Reshaping a nanobody against a DUF6894 domain

A patch of hydrophobic side chains bordered by charges poses two problems for a binder: covering the nonpolar surface closely, and accommodating polar groups that would otherwise remain in water. The DUF6894 domain-containing protein of Methylobacterium soli offered such a site, spread over helix, strand and loop. Nothing here was tested at the bench; all structures and binding effects came from computation.

Target sequence: MPRYTFTVVFGTEAVEQPFVRSLGDADAAWQAARVMIRELMTATADARLISAAMIVTDAAGEIVFELPFAEVMT

Starting nanobody (VHH), 118 residues: QVQLVESGGGLVQAGGSLRLSCAASRSDSFIIKMGWYRQAPGKQRELVADITFLGTTKYADSVKGRFTIARDNAKNTAYLQMNSLKPEDTAVYYCNAEILGRGRAKLWGQGTQVTVSS

Folding the sequences together gives this model.
């Protein structure tokens, strides 16, 4: 299964804790990113996360998508 | 498979200092927060301090101003600096991590004894 790396960013500054998962395809990675964002927002309840985004890269290091936390909140 | 490796406990005189460390093994899980709980004989386990991946800290009232928690996200390691220790701080200290893997889960270290003598 392809490997995807999930990185939380604030603008250009990344949280130095990338998260790696093996998932079937980019749509599976997008669904996983949505779940991760909701869990992070629930667990921390930190308003700064509204300005965060999740960047997802593939095994080659290419950006597959960027998902702002604010877009998942609704 | 995340494991927590604890270090830094022991015996110290009142007024002394200790530094606890808790390192999470390299993992496929995101570590949301790390911290310590403590349990003295006959008492319930209580939160001592925790710190989120964003650096927001929380302390028990009984340790505020004496204990400081810090986190190195690159090393997945938290540190608890315990100053001005009192006999009432004597307890088993358990590292705790809240992680996000397939879902949210809490992990616990095996505990380390801290004994503060008068």
């Amino acid at each position: 299964m392809p490997r995807y790396t999930f990185t939380v960013v604030f603008g250009t500054e990344a949280v130095e804790q990338p998260f790696v998962r093996s998932l079937g395809d980019a749509d599976a990675a997008w669904q996983a990113a949505r779940v991760m964002i909701r869990e992070l927002m629930t667990a921390t309840a930190d308003a700064r996360l509204i300005s965060a985004a999740m960047i997802v890269t593939d095994a080659a290091g290419e950006i597959v998508f960027e998902l702002p936390f604010a877009e998942v909140m609704t | 498979q995340v494991q927590l490796v604890e270090s830094g406990g022991g015996l110290v005189q009142a007024g002394g200092s200790l530094r606890l460390s808790c390192a999470a093994s390299r993992s496929d899980s995101f570590i949301i927060k790390m911290g310590w709980y403590r349990q003295a004989p006959g008492k319930q386990r209580e939160l001592v301090a925790d710190i989120t991946f964003l650096g927001t800290t929380k302390y028990a009232d009984s340790v505020k101003g004496r204990f400081t928690i810090a986190r190195d996200n690159a090393k997945n390691t938290a540190y608890l600096q315990m100053n001005s220790l009192k006999p009432e701080d004597t307890a088993v200290y358990y590292c705790n991590a809240e992680i996000l893997g397939r879902g949210r889960a809490k992990l616990w270290g095996q505990g380390t004894q801290v004994t503060v003598s008068s």

Numbering runs sequentially along each chain, without an antibody scheme, and every replacement belongs to the binder. Initially, Phe30 and Ile32 in CDR1, Phe53 in CDR2 and Leu100 in CDR3 gathered around target Leu40. Each candidate was built on, and compared with, the best design so far, called the working design.

The replacements p.Ser29Arg/p.Glu98Leu/p.Gly101Ser left the nanobody a weaker predicted binder. Ser29 had only grazed target Gln17 and Phe19, whereas Arg29 brought its positive charge near target Arg21, a plausible source of repulsion. The two CDR3 positions stayed marginal, and binder Phe30 lost contact with target Val8. The starting design was retained.

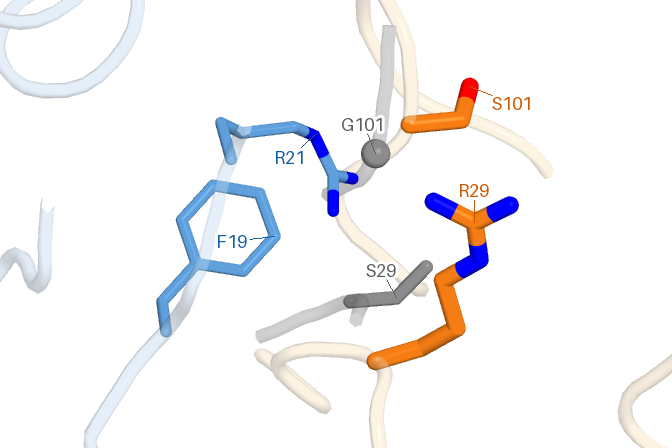
Binder p.Ser29Arg/p.Gly101Ser near target Phe19 and Arg21, with old side chains gray, new ones orange and target residues blue. The close-ups each come from a single predicted structure, whose polar contacts are dashed; a bond that most other predictions lack is treated as absent in the text.

In the p.Asp28Ser/p.Phe30Tyr/p.Ile32His/p.Phe53His variant, predicted recognition of the target was far poorer. No reliable binding arrangement emerged. Three replacements added polar groups to side chains that had lain against target Leu40, and burying such groups without partners is generally costly.

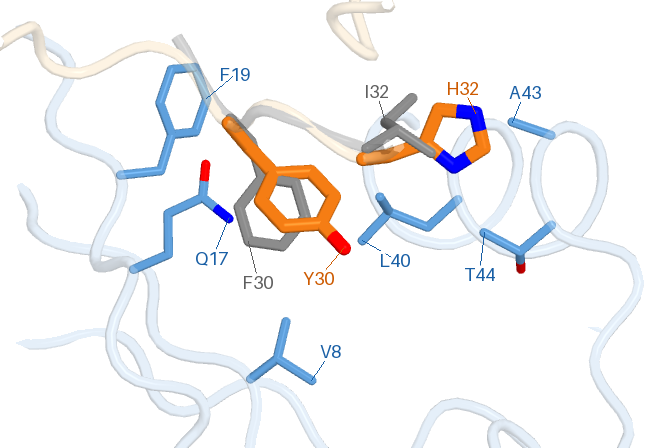
Binder p.Phe30Tyr/p.Ile32His overlaid on the earlier pose, beside target Phe19, Leu40 and Ala43.

Under p.Phe30Leu/p.Ile31Ser/p.Leu100Val/p.Arg104Lys, modelled affinity moved sharply downward, and the nanobody could not be placed with confidence. Phe30 had spanned target Val8, Gln17, Phe19 and Leu40, while Leu100 had rested on helical Met36, Glu39 and Leu40. Shrinking both may have left the patch poorly covered.

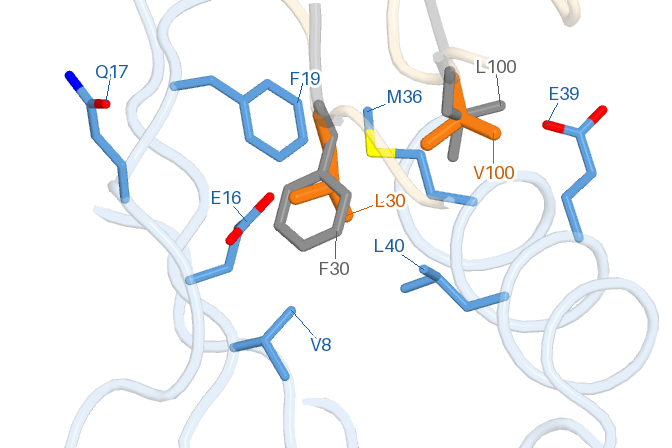
Binder p.Phe30Leu/p.Leu100Val with target Val8, Phe19, Met36 and Leu40.

The p.Phe30Tyr/p.Ile31Leu/p.Phe53Tyr/p.Thr56Leu variant showed greatly reduced computed binding, with an uncertain pose. Both rings gained hydroxyls, although Phe53 had occupied a largely nonpolar spot among target Val15, Leu40, Thr44 and Leu49. Leucine also could not reproduce the side-chain hydrogen bonds from Thr56 to target Asp46 and Arg48. Either change could have contributed.

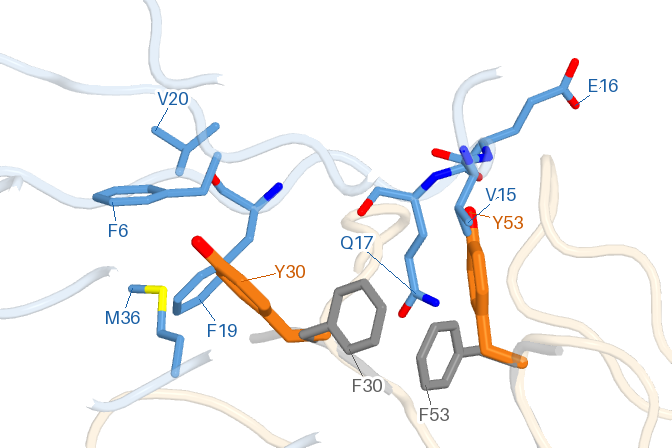
Binder p.Phe53Tyr/p.Phe30Tyr superimposed on the earlier pose, near target Val15, Gln17 and Phe19.

Predicted binding, given p.Asp28Ser/p.Thr52Tyr/p.Leu100Tyr/p.Arg104Ile, dropped steeply. The replacements removed the salt bridge between Arg104 and target Glu39 and introduced two bulky rings, one at the previously unengaged position 52. Crowding was possible, but there was no dependable complex in which to check. The starting sequence remained the working design.

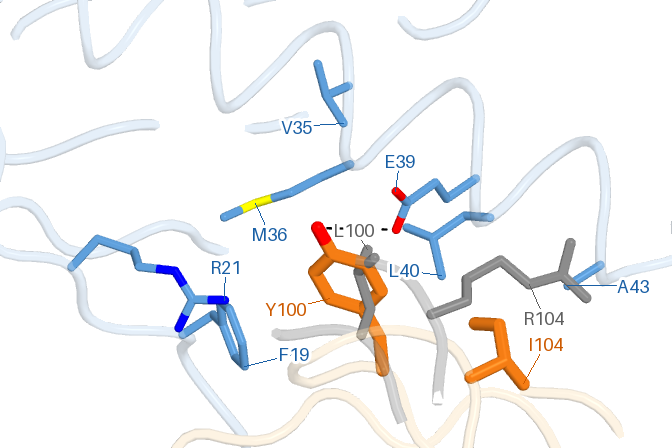
Binder p.Leu100Tyr/p.Arg104Ile beside target Met36, Glu39 and Leu40.

The set p.Asp28Ser/p.Leu54Thr/p.Arg102Asp/p.Arg104Ile left the nanobody a stronger predicted binder. Position 28, formerly peripheral, now hydrogen-bonded through its backbone to target Arg21. In CDR2, Thr54 preserved leucine's packing on target Phe10, Asp46 and Leu49 and its backbone bond to Arg48, while adding a hydrogen bond to Asp46. Asp102 made no steady contact but removed a positive charge near target Arg21. Ile104 packed on target Glu39 without the salt bridge.

All four were carried forward, though their contributions could not be separated. Ser28 and Ile104 had also appeared in the previous candidate, a reminder that a group's result does not judge each member.

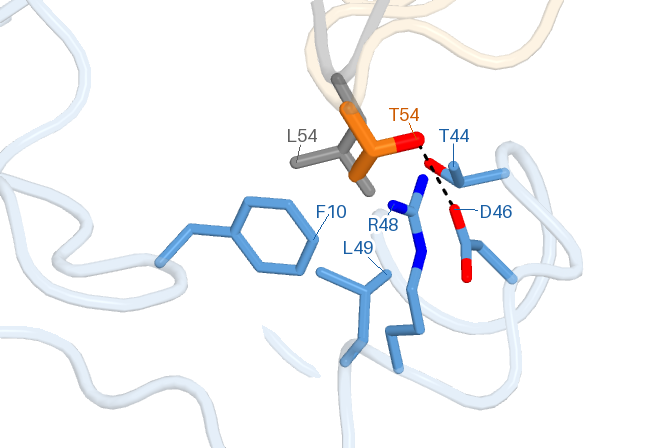
Binder p.Leu54Thr among target Phe10, Asp46, Arg48 and Leu49.

In the p.Ser28Ile/p.Ser29Gly/p.Leu100Ile/p.Ile104Val variant, modelled recognition was much poorer. In the working design, Leu100 had come to reach target Phe19 and, like Ser28, to form a backbone hydrogen bond with target Arg21. Ile100 retained only the helix contacts, and Ile28 disengaged, while positions 29 and 104 kept their partners. Losing the hold on this strand probably mattered.

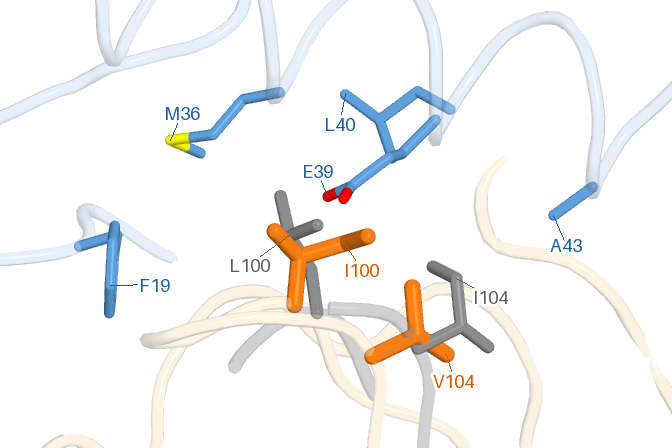
Binder p.Leu100Ile/p.Ile104Val near target Phe19, Met36 and Glu39.

Under p.Ser28Arg/p.Ile32Phe/p.Thr56Lys, predicted affinity moved downward. Arg28 exchanged the bond to target Arg21 for a backbone pairing with Val20, and Phe32 covered the same target Leu40 and Ala43 as isoleucine had. Lys56 traded hydrogen bonds with target Asp46 and Arg48 for one to the Ala45 backbone. With new contacts also appearing elsewhere, the decline had no clear explanation. The set was discarded.

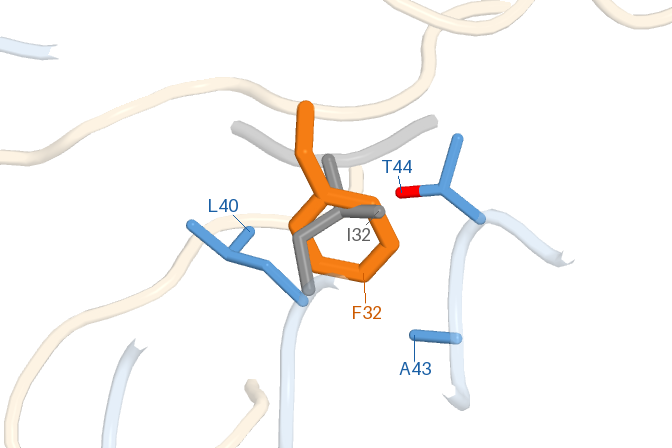
Binder p.Ile32Phe against target Leu40, Ala43 and Thr44.

The p.Ile31Phe/p.Leu100Phe/p.Gly101Asn variant showed improved computed binding. Phe31 kept the backbone hydrogen bond to target Gln17, an interaction that needs no particular side chain. Phe100 gave up target Leu40 and the Arg21 bond but lay across Phe19, Val35, Met36 and Glu39; its broad ring may have suited the space between strand and helix. Asn101 only brushed the target. Elsewhere, binder Phe30 exchanged target Val15 for Met36, and framework Ala74 paired with the backbone of target Glu16. All three replacements entered the working design.

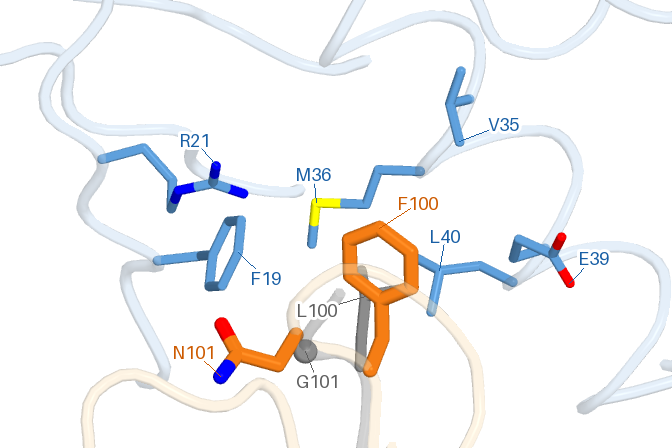
Binder p.Leu100Phe/p.Gly101Asn with target Phe19, Arg21, Val35 and Met36.

Expected binding, given p.Ser28Tyr/p.Phe100His/p.Asp102Gln/p.Ile104Leu, fell a long way, and no convincing pose remained. Histidine put a smaller, polar ring where Phe100 had packed. Glutamine removed the charge from Asp102, which in the working design had now formed a salt bridge with target Arg21. Both were plausible liabilities.

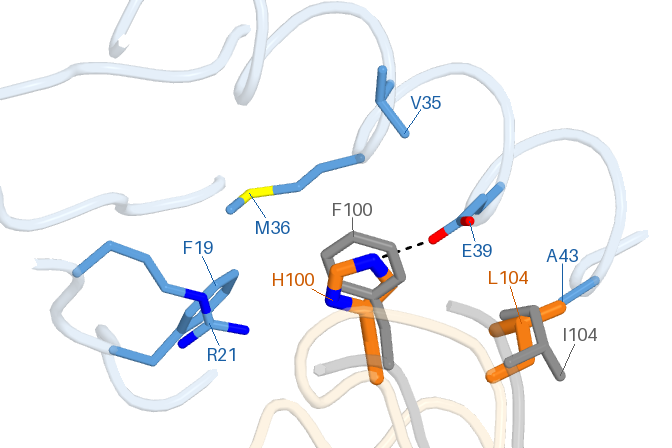
Binder p.Phe100His/p.Ile104Leu near target Phe19, Met36 and Glu39.

On its own, p.Thr56Arg left the nanobody a stronger binder in the prediction. Threonine had hydrogen-bonded to target Asp46; the longer arginine bonded to the backbone of target Ala45 instead, and binder Ile32 gained packing on target Thr44. Arginine's several hydrogen-bond donors may have suited this loop, although Lys56 had reached the same backbone in a less favorable candidate. Despite small packing losses at binder positions 54 and 100, Arg56 was kept.

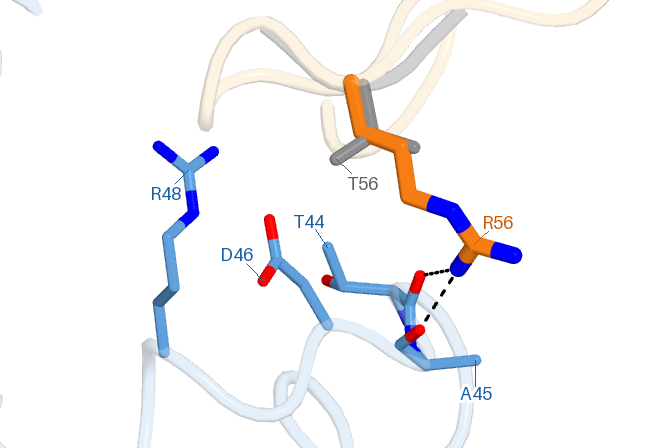
Binder p.Thr56Arg beside target Thr44, Ala45, Asp46 and Arg48.

In the p.Ser28Arg/p.Phe30Tyr/p.Phe100Gly/p.Asn101Asp variant, predicted recognition was far poorer, with no trustworthy placement. Ser28 and Asn101 had both been hydrogen-bonding to target Arg21. Aspartate might have complemented that charge, but deleting one central ring and adding a hydroxyl to another probably outweighed any benefit.

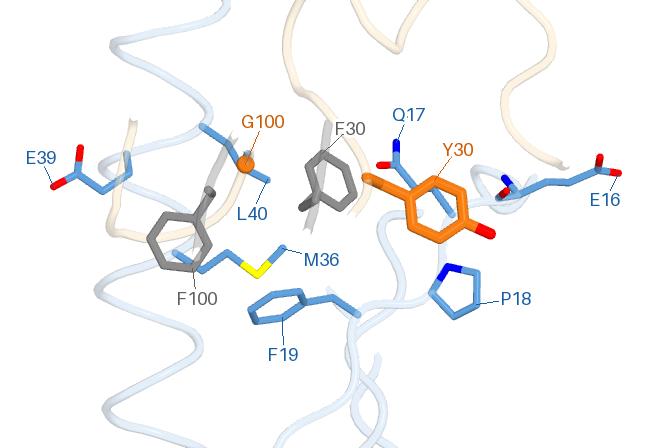
Binder p.Phe30Tyr/p.Phe100Gly laid over the earlier pose, near target Phe19, Met36 and Leu40.

Under p.Phe100Val alone, computed affinity moved sharply downward. Valine made only glancing contact with target Phe19, Met36 and Glu39, where the ring had packed. Binder Ser28 and Asn101 lost their bonds to target Arg21, and binder Phe30 lost target Met36. Being hydrophobic was evidently insufficient: position 100 seemed to need enough reach to support its neighbors' contacts too. Phenylalanine stayed.

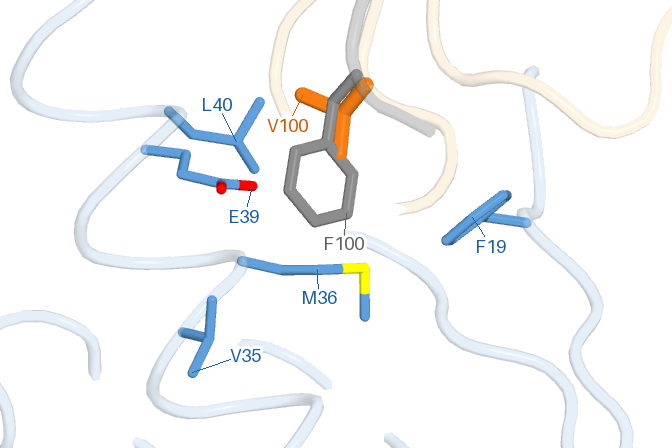
Binder p.Phe100Val facing target Phe19, Met36, Glu39 and Leu40.

The p.Ile32Ala/p.Lys33His/p.Gly55Tyr/p.Phe100Trp variant showed greatly reduced predicted binding and no settled orientation. Alanine removed most of the side chain covering target Leu40, Ala43 and Thr44, while tryptophan may have overfilled the space at position 100. Positions 33 and 55 had made little or no contact, and their part remained unknown.

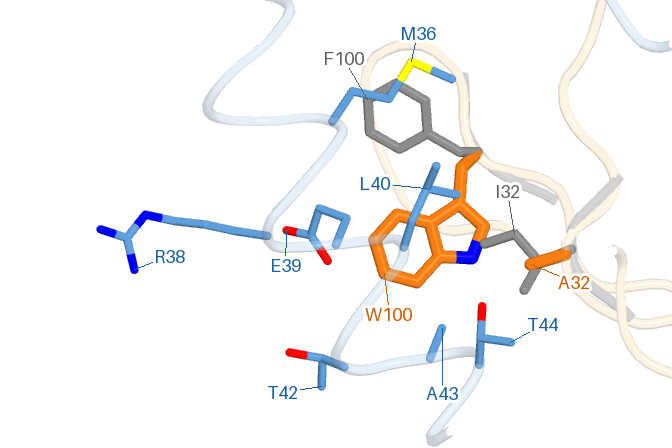
Binder p.Phe100Trp/p.Ile32Ala mapped onto the earlier pose, beside target Met36, Glu39, Leu40 and Ala43.

Modelled binding, given p.Thr54Ile, stayed about level. Isoleucine lost the hydrogen bonds to target Asp46 and Arg48 but kept Phe10 and Leu49 covered and packed on Asp46, while binder Ile104 gained target Ala43. Extra packing apparently offset the polar losses. The working design kept threonine.

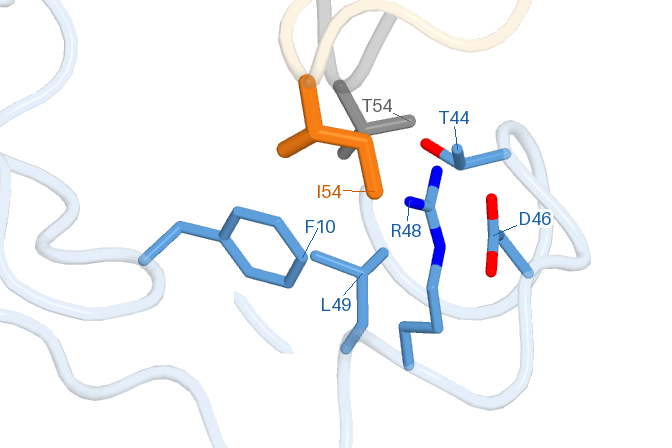
Binder p.Thr54Ile with target Phe10, Asp46, Arg48 and Leu49.

The combination p.Ser28Arg/p.Phe30Met/p.Ile32Leu/p.Asn101Ile left the nanobody a much weaker predicted binder, without a well-defined complex. It changed both residues bonded to target Arg21 and reshaped two that covered target Leu40. Flexible methionine may have been a poor substitute for the flat Phe30 ring, but no single cause could be identified.

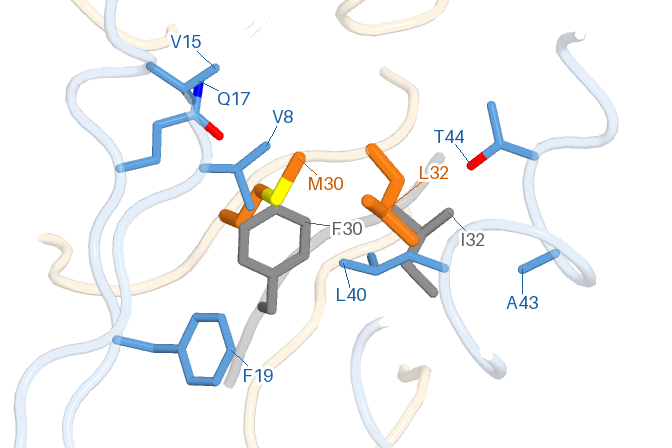
Binder p.Phe30Met/p.Ile32Leu near target Val8, Phe19, Leu40 and Ala43.

The best design overall was the working design completed by p.Thr56Arg. Relative to the start it carried p.Asp28Ser/p.Ile31Phe/p.Leu54Thr/p.Thr56Arg/p.Leu100Phe/p.Gly101Asn/p.Arg102Asp/p.Arg104Ile, and it had far better predicted binding and a confidently modelled interface.

Final sequence: QVQLVESGGGLVQAGGSLRLSCAASRSSSFFIKMGWYRQAPGKQRELVADITFTGRTKYADSVKGRFTIARDNAKNTAYLQMNSLKPEDTAVYYCNAEIFNDGIAKLWGQGTQVTVSS

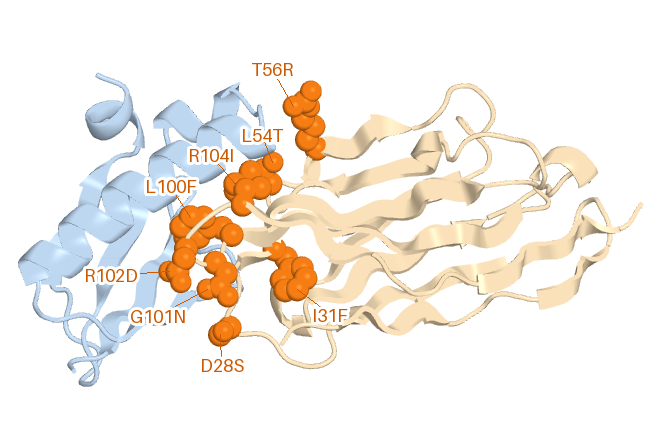
The whole final complex, with the target pale blue, the binder pale orange and side chains differing from the start as orange spheres.

For this target, the predictions favored a hydrophobic center of binder Phe30, Ile32, Phe53 and Phe100, covering target Leu40, Phe19, Met36 and their neighbors. The need for a sizable side chain was clearest at position 100, where valine was tested alone. Candidates that shrank these central residues or made them more polar fared badly, although most carried several replacements.

Around that center, the predictions favored Arg56 reaching the target Ala45 backbone, either threonine or isoleucine at 54 against target Phe10 and Leu49, and small polar residues at 28 and 101 beside target Arg21. Backbone bonds from binder positions 31 and 74 held target Gln17 and Glu16, while Ile104 could pack on target Glu39 without a salt bridge. The changes to avoid, on this computed evidence, were thinning the hydrophobic center, adding polar groups to it and, more tentatively, placing positive charge near target Arg21.